# Substitutions in a nanobody designed against an XRE family transcriptional regulator

Target, an XRE family transcriptional regulator: MSEPEQLSLGAVIRDARKERGWSQTALGEKSGVSRPTIARVESDSDVTTATLAKIAEALGLTLELKGRG

Starting nanobody binder, numbered sequentially along the chain: QVQLVETGGGLVQPGGSLRLSCTASGFTVGDNPMHWVRQAPGKGLEWLSGIFGDEGLAFYADSVKGRFTISRDNAKNTLYLQMNSLQPDDTAVYFCAKGKNSPNSDEEVYWGQGTQVTVSS

Backbone model:
Amino acid sequence: MSEPEQLSLGAVIRDARKERGWSQTALGEKSGVSRPTIARVESDSDVTTATLAKIAEALGLTLELKGRG
Amino acid sequence: QVQLVETGGGLVQPGGSLRLSCTASGFTVGDNPMHWVRQAPGKGLEWLSGIFGDEGLAFYADSVKGRFTISRDNAKNTLYLQMNSLQPDDTAVYFCAKGKNSPNSDEEVYWGQGTQVTVSS
Repeated sequence: MSEPEQLSLGAVIRDARKERGWSQTALGEKSGVSRPTIARVESDSDVTTATLAKIAEALGLTLELKGRG
Repeated sequence: QVQLVETGGGLVQPGGSLRLSCTASGFTVGDNPMHWVRQAPGKGLEWLSGIFGDEGLAFYADSVKGRFTISRDNAKNTLYLQMNSLQPDDTAVYFCAKGKNSPNSDEEVYWGQGTQVTVSS
């Protein structure tokens, strides 16, 4: 669960990982994404939607593309 | 000035549906990370869903996936949460929030006042 004062995409992902007790390396292994890429995602650096989908699946988060509006 | 106003809460029977609305002013909903978060009686804040970026990437917590749908309407500058198959455990105050683009930024999170959802038979 994200702290109210963060609420960035990266913070949501980091909090979900921490709730499971996983290191960044462990999330990388479970998602098929390198640890440096996990670190970039958690810092809100640009990554592909495909990368985000892999991370979300490992964390039990559902990702959906909604469009502009 | 940034403002967020939630509406659409109320009393509903288990299995029922509600649609929450969050109307924003002082910024454009489509240009900012937007979230729904709830607080059940006596509990901490629970993140439910967020929608990010121009492409509208939506994420959902496991507890609500398949039942809740986040969406936005840029013409009305409004964020929505469609809640289906509501159960008593969904009883809470529901907040919308304008999130940060980075955990390290000087940005602030802005919150609405919340809207009460009560699921009871």

All structures and effects on binding were computed from predictions of the interface, and none was measured.

## Trial 1. K100W and S102N

Together, K100W and S102N in CDR3 moved predicted binding sharply downward from the starting design, which remained the reference. Binder K100 had rested against target Q6, while S102 had only grazed target D44. The variant could not be placed reliably on the target, and neither substitution could be singled out as the cause.

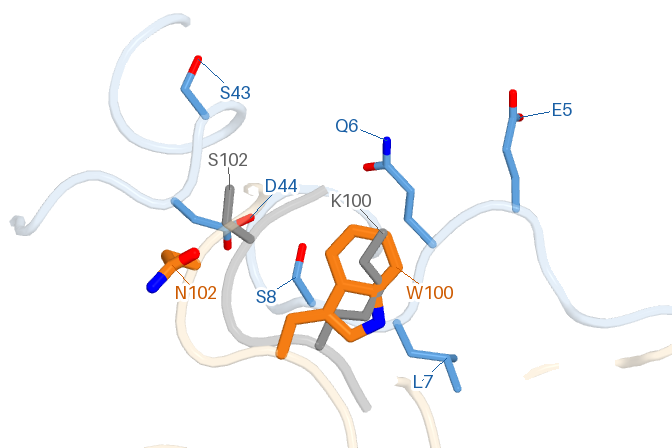
K100W and S102N near target E5 to S8, S43 and D44, with old side chains in gray, new ones in orange and target residues in blue. Here and below, any dashes link polar atoms that lie close in one sampled model; only those that persist from model to model count as bonds in the text.

## Trial 2. E55D and F59M

The predicted affinity of the E55D/F59M variant rose far above that of the reference, and both CDR2 substitutions were carried forward. The shorter D55 kept the backbone hydrogen bond to target G67 but no longer touched target L65. M59 retained the contacts with target L9, L61 and L63 and gave up A56. Flexible methionine may have fitted among these leucines better than a rigid ring, although the trial did not separate the two changes.

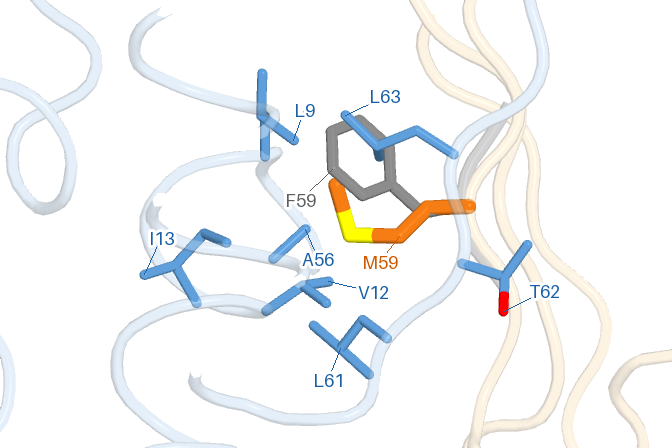
F59M with target L9, A56, L61, L63 and their neighbours.

## Trial 3. M59F and K100R

The binder was altered by M59F and K100R, and its modelled grip loosened greatly. Restoring phenylalanine recovered the contact with target A56. R100 kept the lysine's packing and backbone hydrogen bond with target Q6 and added a backbone bond to L7. Elsewhere, binder A58 and V109 lost contact with target E64 and E5, respectively. These modest shifts did not explain so large a decline.

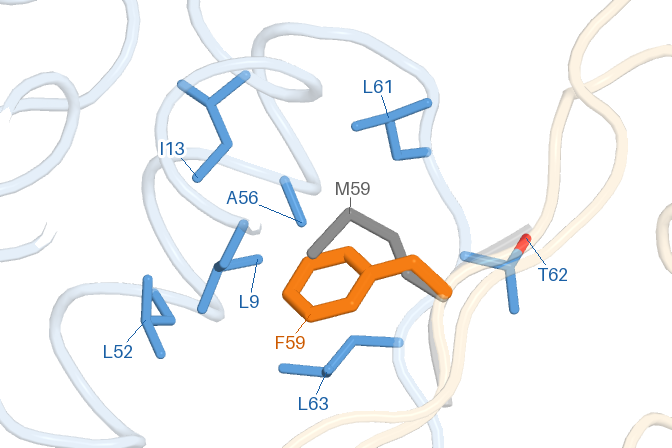
M59F among target residues including L9, A56, L61 and L63.

## Trial 4. K100F

With K100F, the binder was expected to bind far less avidly than the reference. Both the packing and the backbone hydrogen bond with target Q6 disappeared, and the ring merely brushed target L7 and S8. A new hydrogen bond from the backbone of binder S105 to target Q6 evidently did not compensate. The slender, flexible lysine probably suited this polar part of the target's N-terminal loop better than a bulky nonpolar ring.

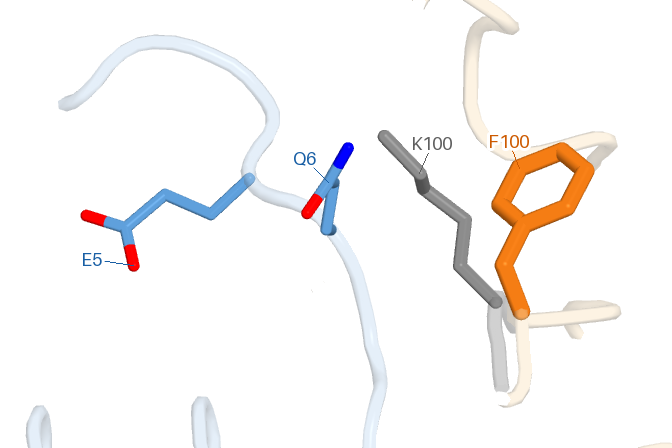
K100F beside target E5 and Q6.

## Trial 5. M59S and K100N

What M59S and K100N produced was much weaker predicted binding, with no dependable model of the complex. In the reference, M59 had lain against target L9, L61 and L63, and K100 against target Q6. A small, polar serine would be expected to cover the leucines poorly, but the shorter side chain at position 100 could also have been responsible.

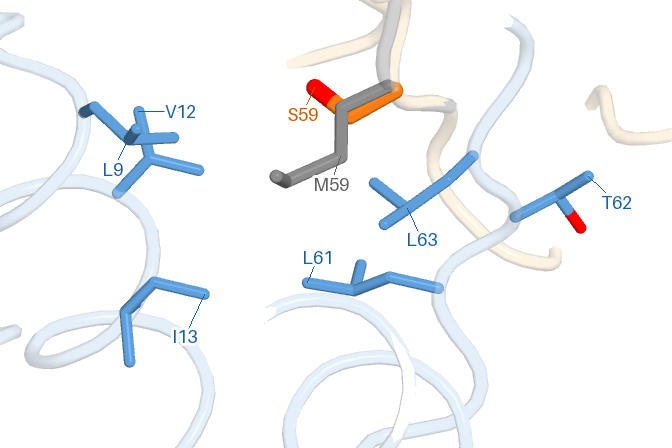
M59S, laid onto the reference pose, near target L9, V12, I13 and L61 to L63.

## Trial 6. D55Y and G99L

When D55Y and G99L were made, the binder was predicted to bind far worse, and its position on the target became uncertain. D55 had formed a backbone hydrogen bond with target G67, and G99 in CDR3 had sat just within reach of target Q6 and L7. Leucine may have crowded that space or restricted a conformation open to glycine, though the tyrosine could not be excluded as a cause.

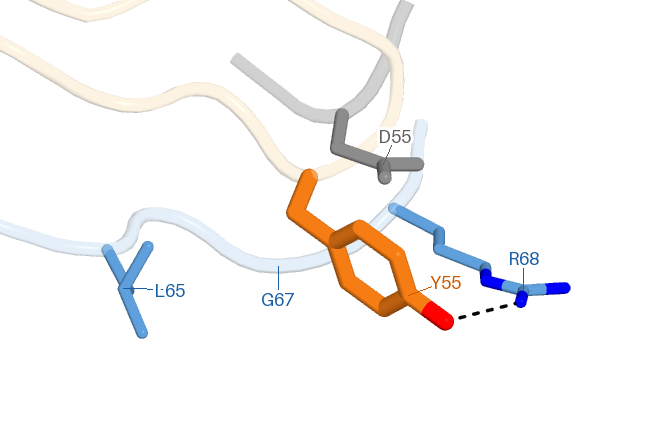
D55Y beside target L65, G67 and R68.

## Trial 7. F52Y and K100H

For F52Y with K100H, the direction of predicted binding was steeply downward. Y52 in CDR2 met target L9 as phenylalanine had. H100 lay against target Q6 and L7, and its backbone hydrogen bond moved from Q6 to L7. Binder H35 lost its hydrogen bond to target L7 and gained a contact with S8. Both substituted positions stayed engaged, so the contacts offered no clear explanation.

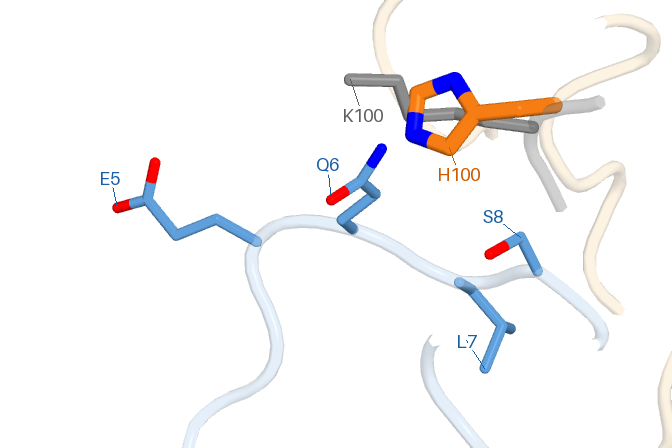
K100H alongside target E5, Q6, L7 and S8.

## Trial 8. H35D

The computed affinity of the H35D variant sank far below that of the reference. H35 in CDR1 had packed against target L7 and hydrogen-bonded to its backbone, whereas the variant had no trustworthy bound arrangement. Aspartate is shorter and normally cannot donate a side-chain hydrogen bond. Losing the ring while placing a negative charge beside a leucine was a plausible cause.

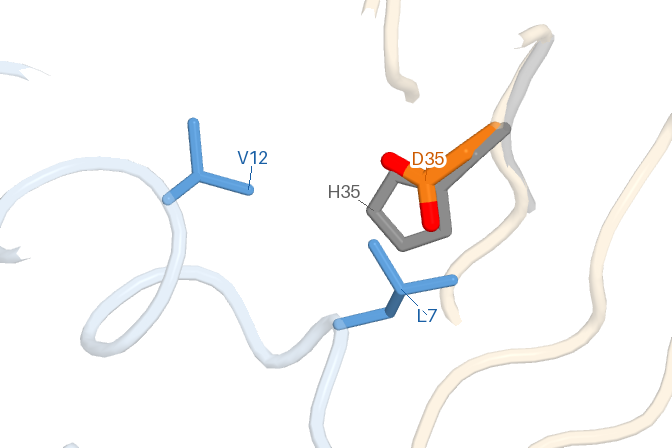
H35D, superimposed on the reference pose, with target L7 and V12.

## Trial 9. H35Y and A58N

The binder received H35Y and A58N, and its predicted hold weakened greatly, leaving the new contacts undetermined. H35 had engaged target L7, while A58 in CDR2 had paired its backbone with target E64 and nestled against E64 and K66. Both replacements were larger, so crowding at either the N-terminal loop or the target strand was possible.

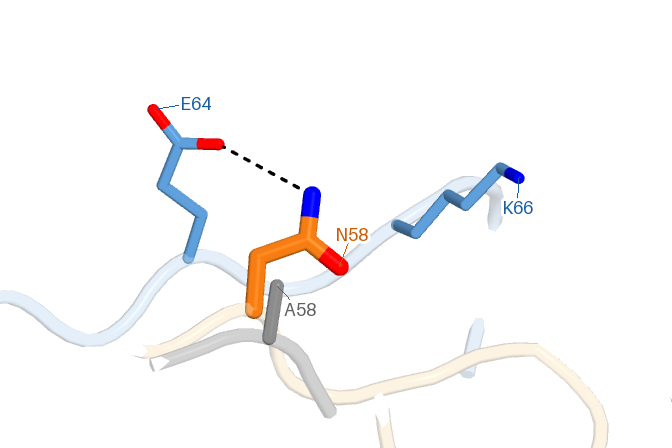
A58N next to target E64 and K66.

## Trial 10. D54W and K100Y

The binder carrying D54W and K100Y was predicted to bind much less avidly than the reference. W54 in CDR2 settled against target R68, which aspartate had scarcely reached. Y100, however, made only glancing contact with target Q6, L7 and S8, and binder V109 exchanged its contacts with target E5 and Q6 for one with L7. The resemblance to K100F suggested that the ring at position 100 contributed, while the tryptophan's own effect remained unknown.

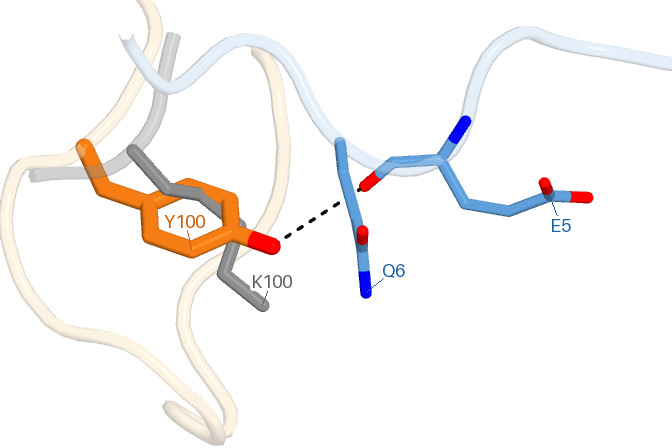
K100Y beside target E5 and Q6.

## Trial 11. F52T

F52T produced tighter predicted binding, and the variant became the reference. Threonine still contacted target L9 despite its smaller size. Binder H35 gained contacts with target S8 and L9, and framework V37 reached target M1. In exchange, H35 lost its hydrogen bond to target L7, M59 left target L9, and the backbone bond of K100 shifted from target Q6 to L7. Removing the ring may have let the target's N-terminal segment settle closer to H35.

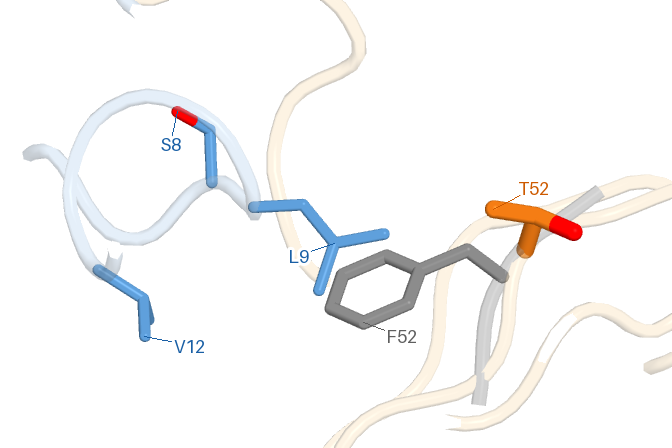
F52T with target S8, L9 and V12.

## Trial 12. K100N

Once K100N was made on its own, the binder was expected to bind far worse. Asparagine kept the packing on target Q6 and the backbone bond with L7, but its side chain bonded to the L7 backbone, whereas lysine's had bonded to Q6. Binder M59 regained target L9 and P103 gained a hydrogen bond to target Q6. However, framework V37, L45 and W47 each lost an interaction with target M1. Lysine's reach or charge may have helped to position the whole N-terminal segment.

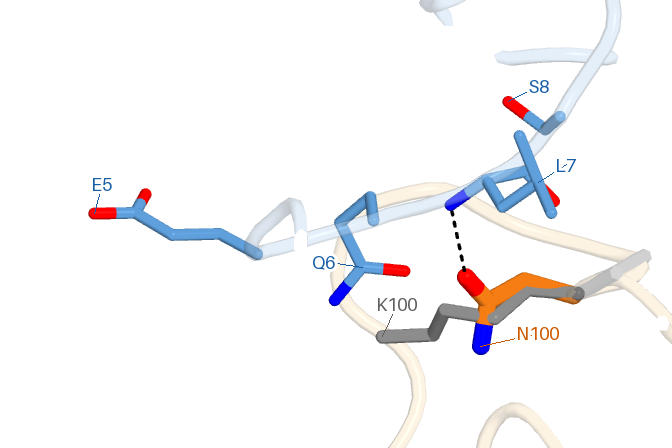
K100N alongside target E5, Q6, L7 and S8.

## Trial 13. M59K

M59K sent predicted binding sharply downward, and no reliable placement on the target emerged. Methionine had been in contact with target I13, L61 and L63. Lysine is similarly long and flexible, so the likely penalty was its charge, which is costly to bury among nonpolar side chains.

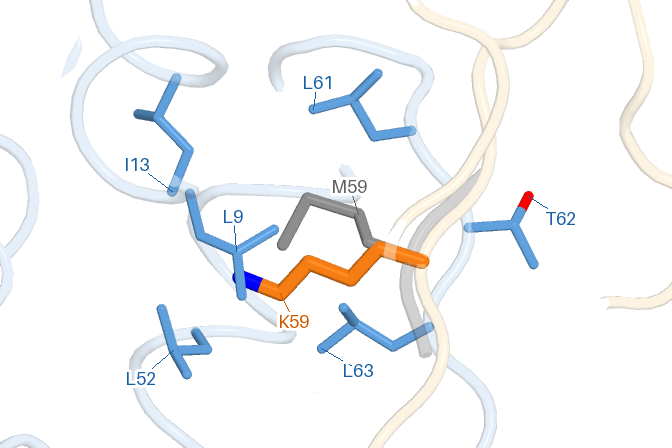
M59K, laid onto the reference pose, among target residues including I13, L61 and L63.

## Trial 14. L57F

The modelled affinity of the L57F variant rose above that of the reference, and this CDR2 substitution was carried forward. Leucine had touched target L65, whereas phenylalanine reached target L9, L52 and L63. The larger ring probably filled the hydrophobic space between the target's helices and strand more completely. Binder M59 also regained target L9, and D55 traded its backbone bond with target G67 for packing against R68.

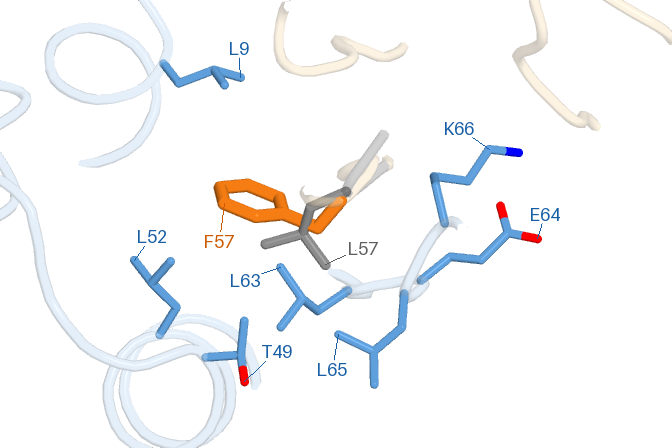
L57F with target L9, L52, L63, L65 and their neighbours.

## Trial 15. N101S

The binder was changed by N101S, and its computed grip stayed about as it was, so the reference was retained. Both asparagine and serine at this CDR3 position only skimmed target D44. Exchanging one small polar residue for another at the edge of the interface apparently mattered little.

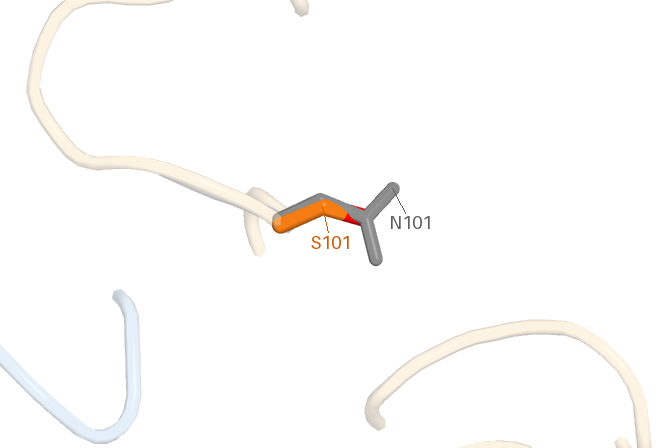
N101S, with no target residue close enough to be drawn.

## Trial 16. H35V and D55Q

With H35V and D55Q, the binder was expected to bind far less avidly than the reference, and the complex could not be modelled with confidence. H35 had lain across target L7, S8 and L9, and D55 had formed a salt bridge with target R68. Valine may have been too short to span those residues, and neutral glutamine could not preserve the charge pairing. Either loss could have contributed.

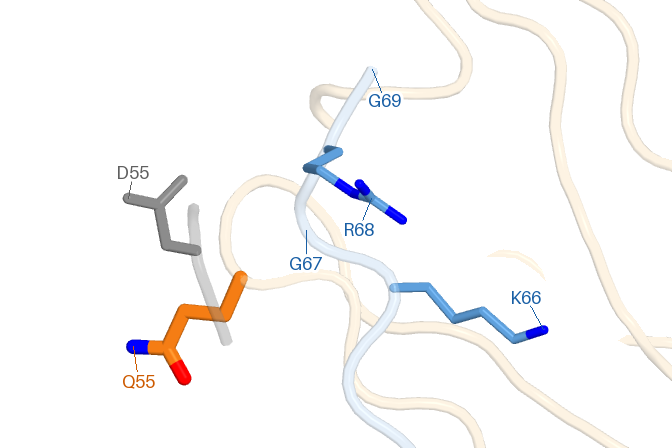
D55Q near target K66, G67, R68 and G69.

## Trial 17. G56E

What G56E produced was essentially unaltered predicted binding, and it was not carried forward. Glutamate kept the backbone hydrogen bond that glycine had made with target K66, although binder D55 stopped packing against target R68. This CDR2 position engaged the target through its main chain, which probably explained why it tolerated an added side chain.

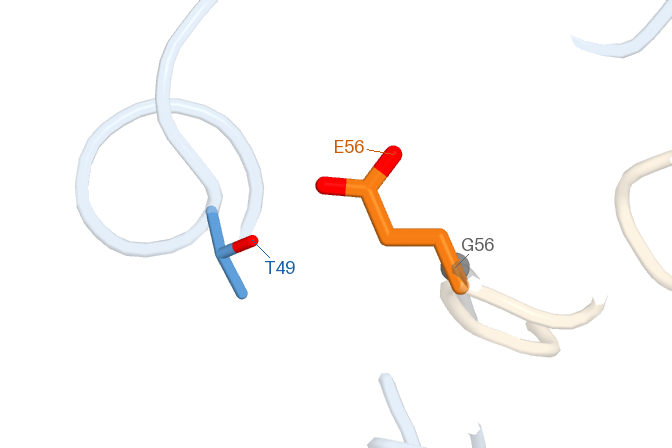
G56E with target T49.

## Final design

The best design came from trial 14 and carried F52T, E55D, L57F and F59M. It was predicted to bind far better than the starting design, and its interface was modelled with confidence.

Final sequence: QVQLVETGGGLVQPGGSLRLSCTASGFTVGDNPMHWVRQAPGKGLEWLSGITGDDGFAMYADSVKGRFTISRDNAKNTLYLQMNSLQPDDTAVYFCAKGKNSPNSDEEVYWGQGTQVTVSS

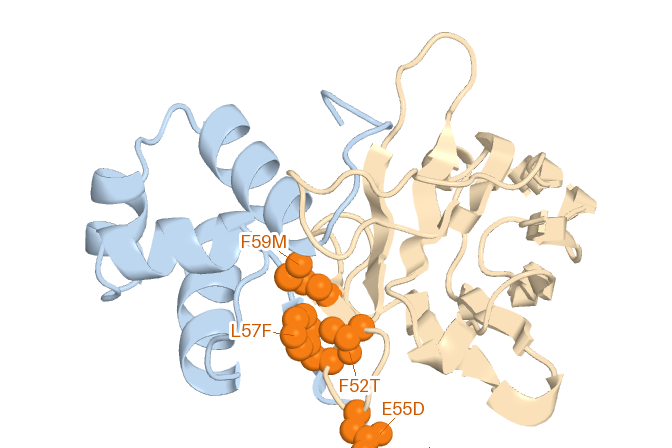
The whole final complex, with the target in pale blue, the binder in pale orange and side chains that differ from the start as orange spheres.

## What the predictions favored

The predictions favored a binder that paired with the target's C-terminal strand and covered the hydrophobic surface beside it. Binder G56, A58 and Y60 made backbone hydrogen bonds to target K66, E64 and T62, respectively. An aromatic ring at position 57 and a flexible, nonpolar methionine at 59 together covered target L9, I13, L52, L61 and L63. Compact threonine was preferred to phenylalanine at 52. Aspartate at 55 paired with target R68, although its separate benefit was never tested.

The target's N-terminal segment formed the other main part of the interface. Here the predictions favored histidine at binder position 35, against target L7 to L9, and lysine at 100, against target Q6. Binder V37, L45, W47, V109 and W111 supplied nonpolar contacts along target M1 to L7.

The clearest changes to avoid, each tested alone, were aspartate at 35, lysine at 59, and phenylalanine or asparagine at 100. Every variant that replaced H35, M59 or K100 was predicted to bind far worse, though many also carried a second substitution. Positions 56 and 101 each tolerated the one replacement tried, without a predicted gain.